Interviewer: The starting design is a nanobody against a (S)-ureidoglycine aminohydrolase cupin domain-containing protein from Pseudomonadota.

The target sequence is: MTRETILKFGTVEHADAGDLAGWIVVEGRPTMQTAVQHTTADGKVLSGTWRATPGTYHATYTDYEFVHMIAGRIIITPDGGTPVEVGPGDAFVVEADFKGTWKIIEPVTKHFVVRVG

The nanobody sequence is: DVQLVESGGGLVQPGGSLRLSCAASGFTFDGYSMGWFRQAPGKEREFIGAIRLDSGKTYYAVSEKGRFTISRDNSKNTLYLQMNSLRPEDTAVYYCAAAKGGRYISDHEGYYTYWGQGTLVTVSS

Co-folded model of the target and the binder:
Amino acid sequence: MTRETILKFGTVEHADAGDLAGWIVVEGRPTMQTAVQHTTADGKVLSGTWRATPGTYHATYTDYEFVHMIAGRIIITPDGGTPVEVGPGDAFVVEADFKGTWKIIEPVTKHFVVRVG
Amino acid sequence: DVQLVESGGGLVQPGGSLRLSCAASGFTFDGYSMGWFRQAPGKEREFIGAIRLDSGKTYYAVSEKGRFTISRDNSKNTLYLQMNSLRPEDTAVYYCAAAKGGRYISDHEGYYTYWGQGTLVTVSS
Repeated sequence: MTRETILKFGTVEHADAGDLAGWIVVEGRPTMQTAVQHTTADGKVLSGTWRATPGTYHATYTDYEFVHMIAGRIIITPDGGTPVEVGPGDAFVVEADFKGTWKIIEPVTKHFVVRVG
Repeated sequence: DVQLVESGGGLVQPGGSLRLSCAASGFTFDGYSMGWFRQAPGKEREFIGAIRLDSGKTYYAVSEKGRFTISRDNSKNTLYLQMNSLRPEDTAVYYCAAAKGGRYISDHEGYYTYWGQGTLVTVSS
């Protein structure tokens, strides 16, 4: 059977609720949902959709992440560093050694790609 | 010396229940997300569900329809799969698997680094 080589992300019907490992609430009552919509054959690259509600998390990364913002507004501040604001249409990378805060100002939807391992 | 050893498999009648265990050694168990997979005769290995390292949050394949429950006991380095309302279609070798870090959960077997040898579950009259 021939495997699909173009996979469109459709409506997210099934998302996992609960905070990702390494994310700790530091302000407000934010929540998040994560849907992994594709995993490469070797299991090392994951892509999908992430949503979050207003509040602030401190995040500790262990994996490289590419992000394309669909909706929302976030101020991302590396520990000891300069805040970066991102909004709809922005694309950015979070390096695998990132530690810092994600202040979610408006409800967020983003597509992401993560390389694990 | 990483080892994952499944146990608790066997023969069970349709409608019955069975609890599988996966004993882990050789790594820091609470630093890993854990998953269950199964492989029926002549089929590809399929994801059953997983449990995160930090919160114990569980994820299940939609096809299992709420009959299976995954849990873990970090003090005993043990992962569990409770299976209820078993059907002949559940006949398979059941595998536990471990993925370091586990910030994300994936249903793809390549995500998992360590694997057990499997335990056979047969559902038959």

How does it sit?

Designer: All structures and binding outcomes here are computed, not measured. Numbering is sequential along each chain. In the binder's CDR3 loop, Tyr104 lies against a mostly hydrophobic patch of target Leu20, Thr34, Leu46, Phe112 and Val114, while Ser106 hydrogen-bonds to target Thr39. CDR2 meets the target loop from Asp16 to Ala21. This design is the reference until a mutant outranks it.

Interviewer: What does Ser55 to Gly do in CDR2?

Designer: It ranks worse. The serine has no steady target contact, yet the mutant has no reliable pose, so contacts don't explain the result.

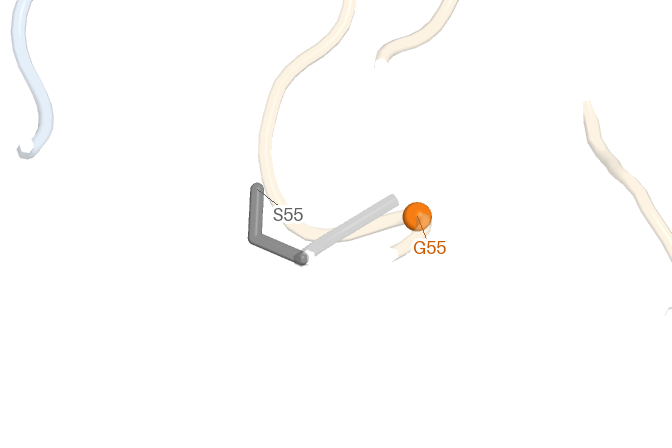
Ser55 to Gly is overlaid on the reference pose, old side chain gray and new orange, with no target residue (otherwise blue) near enough to draw. The close-ups each come from a single predicted structure, whose polar contacts are dashed; the text counts only contacts that most of the models share.

Interviewer: And Tyr104 to Val?

Designer: The calculation disfavors it. The binder cannot be placed confidently, perhaps because valine is too short to cover the ring's patch.

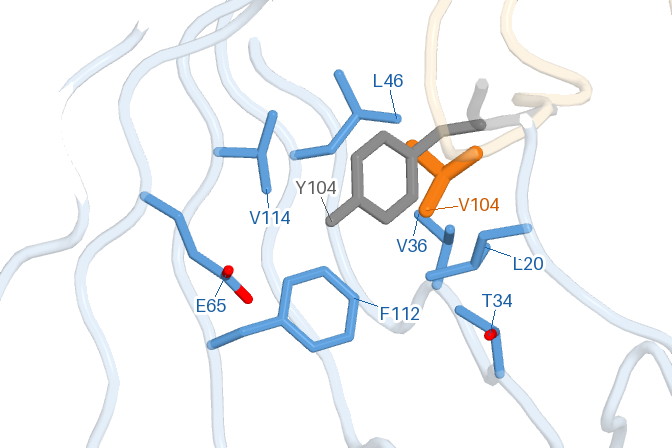
Tyr104 to Val is shown with target Leu20, Phe112 and Val114.

Interviewer: What about Tyr104 to Phe, Ser106 to Ile, His108 to Arg and Gly110 to Asp together?

Designer: They are predicted to impair binding. No dependable pose emerges. Isoleucine cannot make serine's hydrogen bond to target Thr39, but no single edit can be blamed.

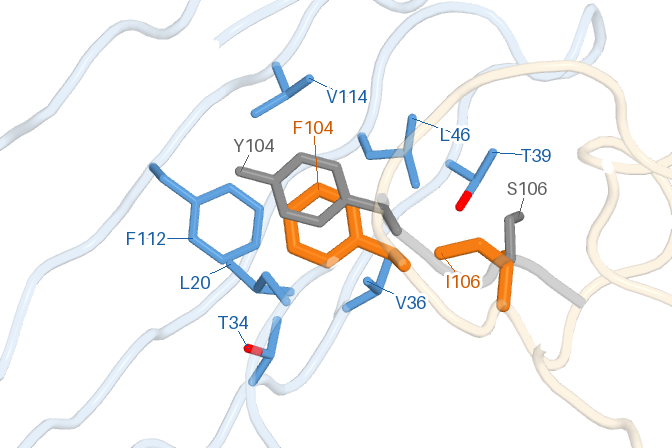
Tyr104 to Phe and Ser106 to Ile appear with target Leu20, Thr39 and Phe112.

Interviewer: And Tyr104 to Trp, Ile105 to Thr, Gly110 to Asp and Tyr111 to Phe?

Designer: That mutant ranks worse. Its placement is uncertain. It alters both the ring on the hydrophobic patch and the one against target Val116, and the four effects cannot be separated.

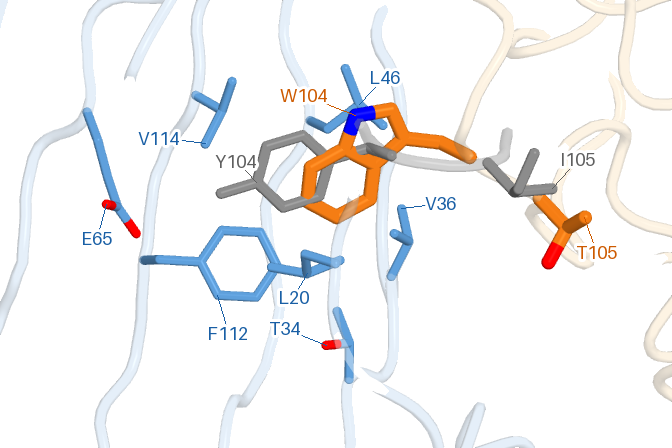
Tyr104 to Trp and Ile105 to Thr appear with target Leu20, Val36 and Phe112.

Interviewer: How does Arg103 to Gln fare?

Designer: It ranks far better and becomes the reference. Arginine rests against target Ala21 and Tyr61. Glutamine keeps the Tyr61 contact and hydrogen-bonds to the backbone of target Asp63, while its own backbone bonds to that of Ala21. A shorter, neutral amide seems to suit these loops. Binder Tyr104 also gains a hydrogen bond to target Glu65, though binder Lys57 loses one to target Ala17.

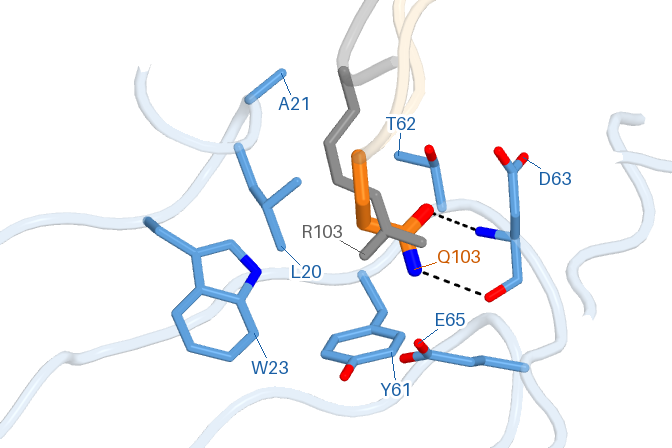
Arg103 to Gln is shown with target Ala21, Tyr61 and Asp63.

Interviewer: What about Gln103 to Arg, Tyr104 to Ala, His108 to Thr and Gly110 to Tyr?

Designer: The calculation strongly disfavors them. It finds no convincing pose. Losing the glutamine may contribute, as may losing Tyr104, which in the reference hydrogen-bonds to target Glu65 and Lys110.

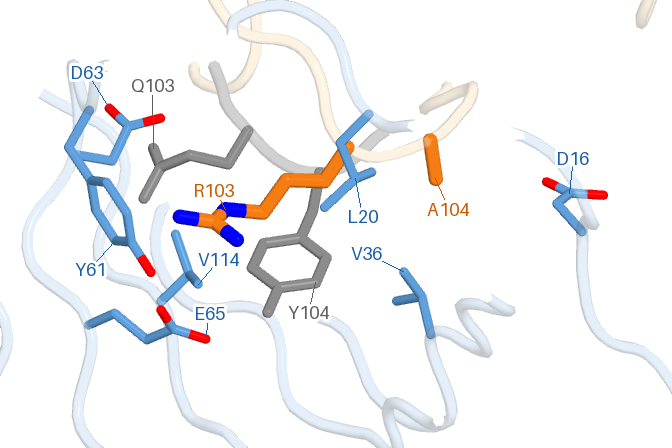
Gln103 to Arg and Tyr104 to Ala appear with target Leu20, Tyr61 and Glu65.

Interviewer: And Ser106 to His?

Designer: It ranks far worse. Histidine still bonds to target Thr39 and adds contact with target Val36, but binder Tyr104 loses its bond to target Lys110 and its packing against Glu65. The larger side chain may disturb that tyrosine's seating.

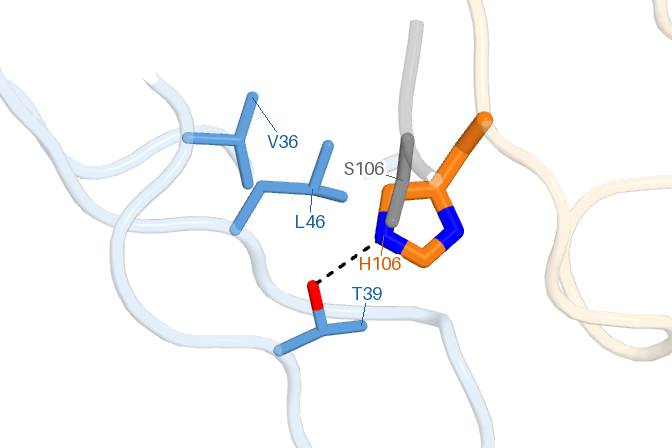
Ser106 to His is shown with target Val36, Thr39 and Leu46.

Interviewer: What about Ser106 to Phe?

Designer: It is predicted to impair binding greatly. The pose is unresolved. Phenylalanine cannot hydrogen-bond to target Thr39 and is probably too bulky beside target Leu46.

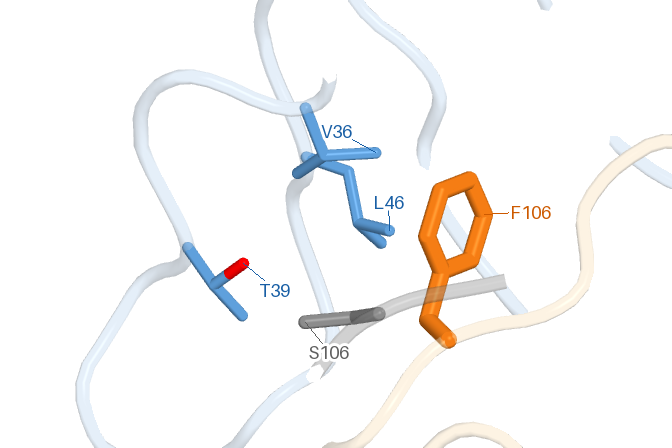
Ser106 to Phe is shown with target Val36, Thr39 and Leu46.

Interviewer: And Arg52 to Tyr, Leu53 to Arg, Lys100 to Arg and His108 to Thr?

Designer: The calculation favors this mutant, and all four edits enter the reference. At position 52, a hydrogen bond to the backbone of target Asp19 gives way to one with target Asp16. Binder Tyr52 and Arg53 both lie against target Ala21, which Leu53 only grazes. Binder Thr108 keeps contact with target Thr39 but not Ala41, and position 100 still has no steady partner. CDR2 may fit better, but no edit is isolated.

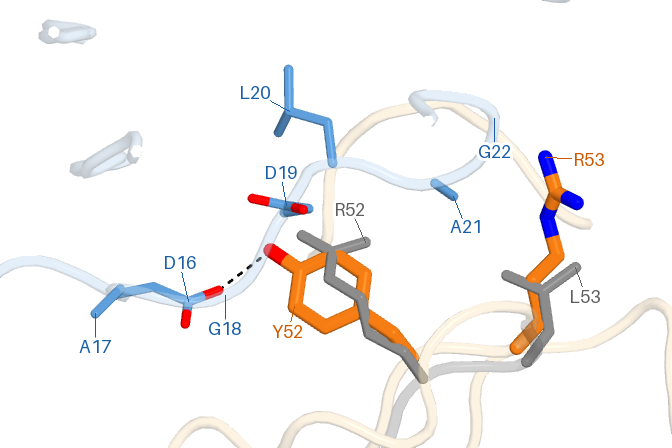
Arg52 to Tyr and Leu53 to Arg appear with target Asp16, Asp19 and Ala21.

Interviewer: What does Tyr104 to Val do in this reference?

Designer: It ranks far worse. There is no trustworthy pose. Valine lacks both the broad ring and the hydroxyl that can reach target Glu65 and Lys110, a likely cause.

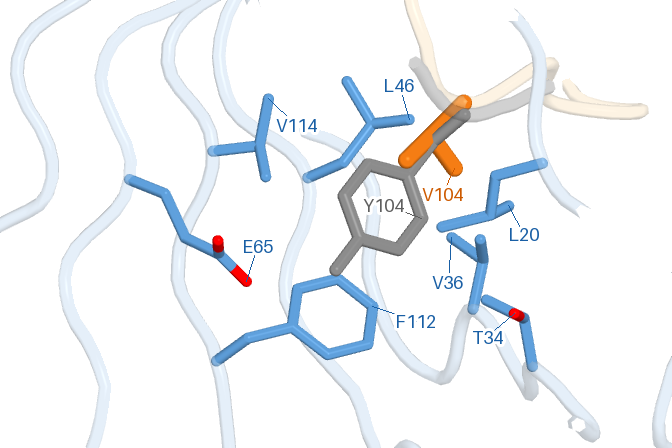
Tyr104 to Val is shown with target Leu20, Glu65 and Phe112.

Interviewer: And Gln103 to Pro?

Designer: It is strongly disfavored by the calculation. Proline touches target Leu20 and Ala21, but the reference's hydrogen bonds to target Ala21, Thr62 and Asp63 disappear, plausibly because proline has neither a backbone NH nor a polar side chain. Binder Asp54 also loses its bond to target Gly22.

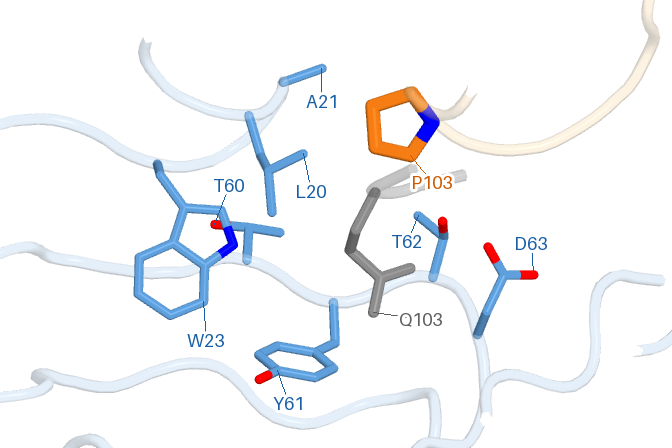
Gln103 to Pro is shown with target Ala21, Thr62 and Asp63.

Interviewer: What about Asp54 to Leu, Tyr104 to Phe, Ser106 to Val and Tyr111 to Leu?

Designer: Together they rank far worse. The binder finds no clear placement. The edits remove groups that hydrogen-bond to target Gly22, Glu65, Lys110 and Thr39, suggesting that hydrophobic surface alone is a poor substitute.

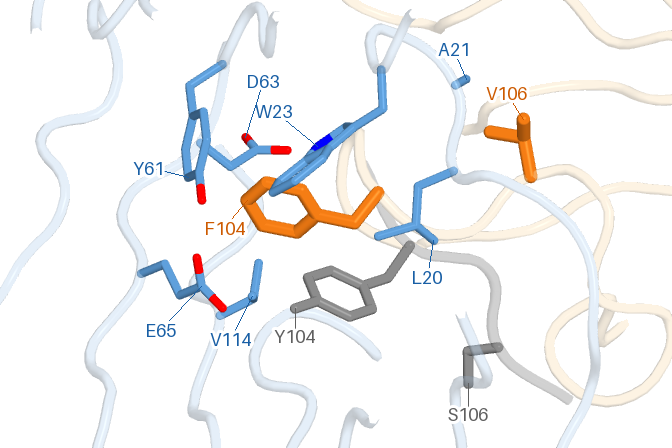
Tyr104 to Phe and Ser106 to Val appear with target Leu20, Glu65 and Val114.

Interviewer: How does Lys57 to Ser fare?

Designer: It is predicted to improve binding and joins the reference. Lysine only brushes target Asp19, whereas serine hydrogen-bonds to its backbone and nestles against target Gly18. A short polar side chain seems to fit this loop, although binder Gly101 loses a bond to target Thr62.

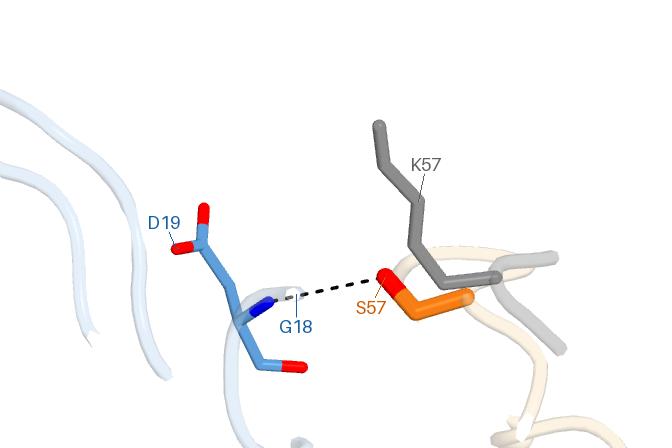
Lys57 to Ser is shown with target Gly18 and Asp19.

Interviewer: And Tyr104 to Trp alone?

Designer: The calculation strongly disfavors it. Tryptophan covers much the same patch but loses the hydrogen bonds to target Glu65 and Lys110. Binder Gln103 also trades its bonds to target Thr62 and Asp63 for ones to Ala21 and Thr60, so the larger ring may displace its neighbor.

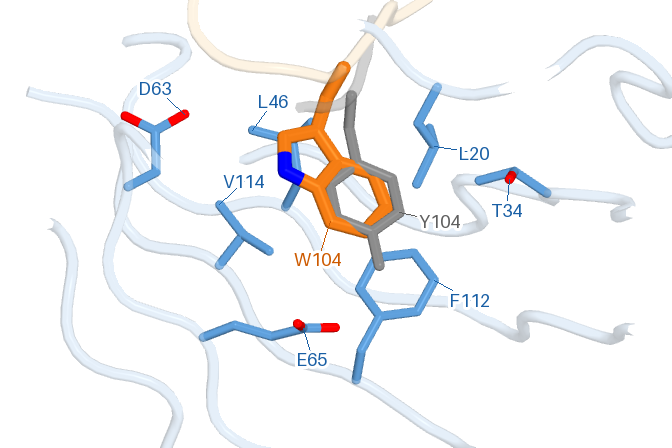
Tyr104 to Trp is shown with target Leu20, Glu65 and Phe112.

Interviewer: What about Gln103 to Arg alone?

Designer: It ranks worse. Arginine forms salt bridges with target Asp63 and Glu65 but gives up glutamine's hydrogen bonds to the target backbone, and binder Ser57 loses its contacts. Matching charges apparently does not compensate.

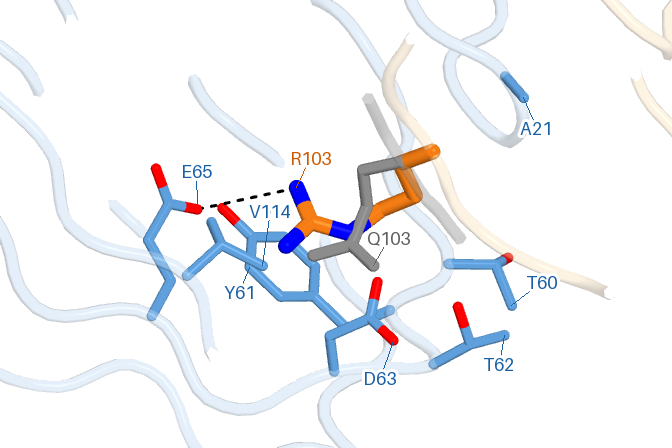
Gln103 to Arg is shown with target Tyr61, Asp63 and Glu65.

Interviewer: Which design is best overall?

Designer: The one carrying Arg52 to Tyr, Leu53 to Arg, Lys57 to Ser, Lys100 to Arg, Arg103 to Gln and His108 to Thr. It ranks far better than the start, with moderate confidence in its predicted interface.

Its sequence is: DVQLVESGGGLVQPGGSLRLSCAASGFTFDGYSMGWFRQAPGKEREFIGAIYRDSGSTYYAVSEKGRFTISRDNSKNTLYLQMNSLRPEDTAVYYCAAARGGQYISDTEGYYTYWGQGTLVTVSS

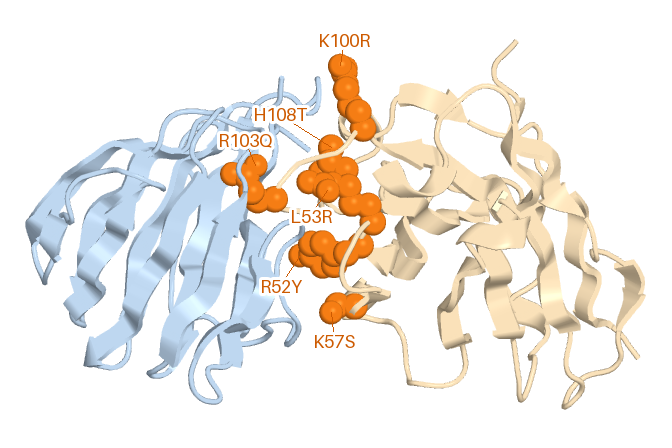
The final complex shows the target in pale blue, the binder in pale orange and the changed side chains as orange spheres.

Interviewer: What does this target want from a binder?

Designer: The predictions favor a CDR3 that combines packing with well-placed hydrogen bonds. Tyrosine at 104 covers the hydrophobic patch and reaches target Glu65 and Lys110. Glutamine at 103 bonds to the target's loop backbones, and a small serine at 106 meets target Thr39. In CDR2 they favor serine at 57, while Tyr52 and Arg53 have support only as part of a group of edits. They disfavor valine or tryptophan at 104, arginine or proline at 103, bulky rings at 106 and glycine at 55.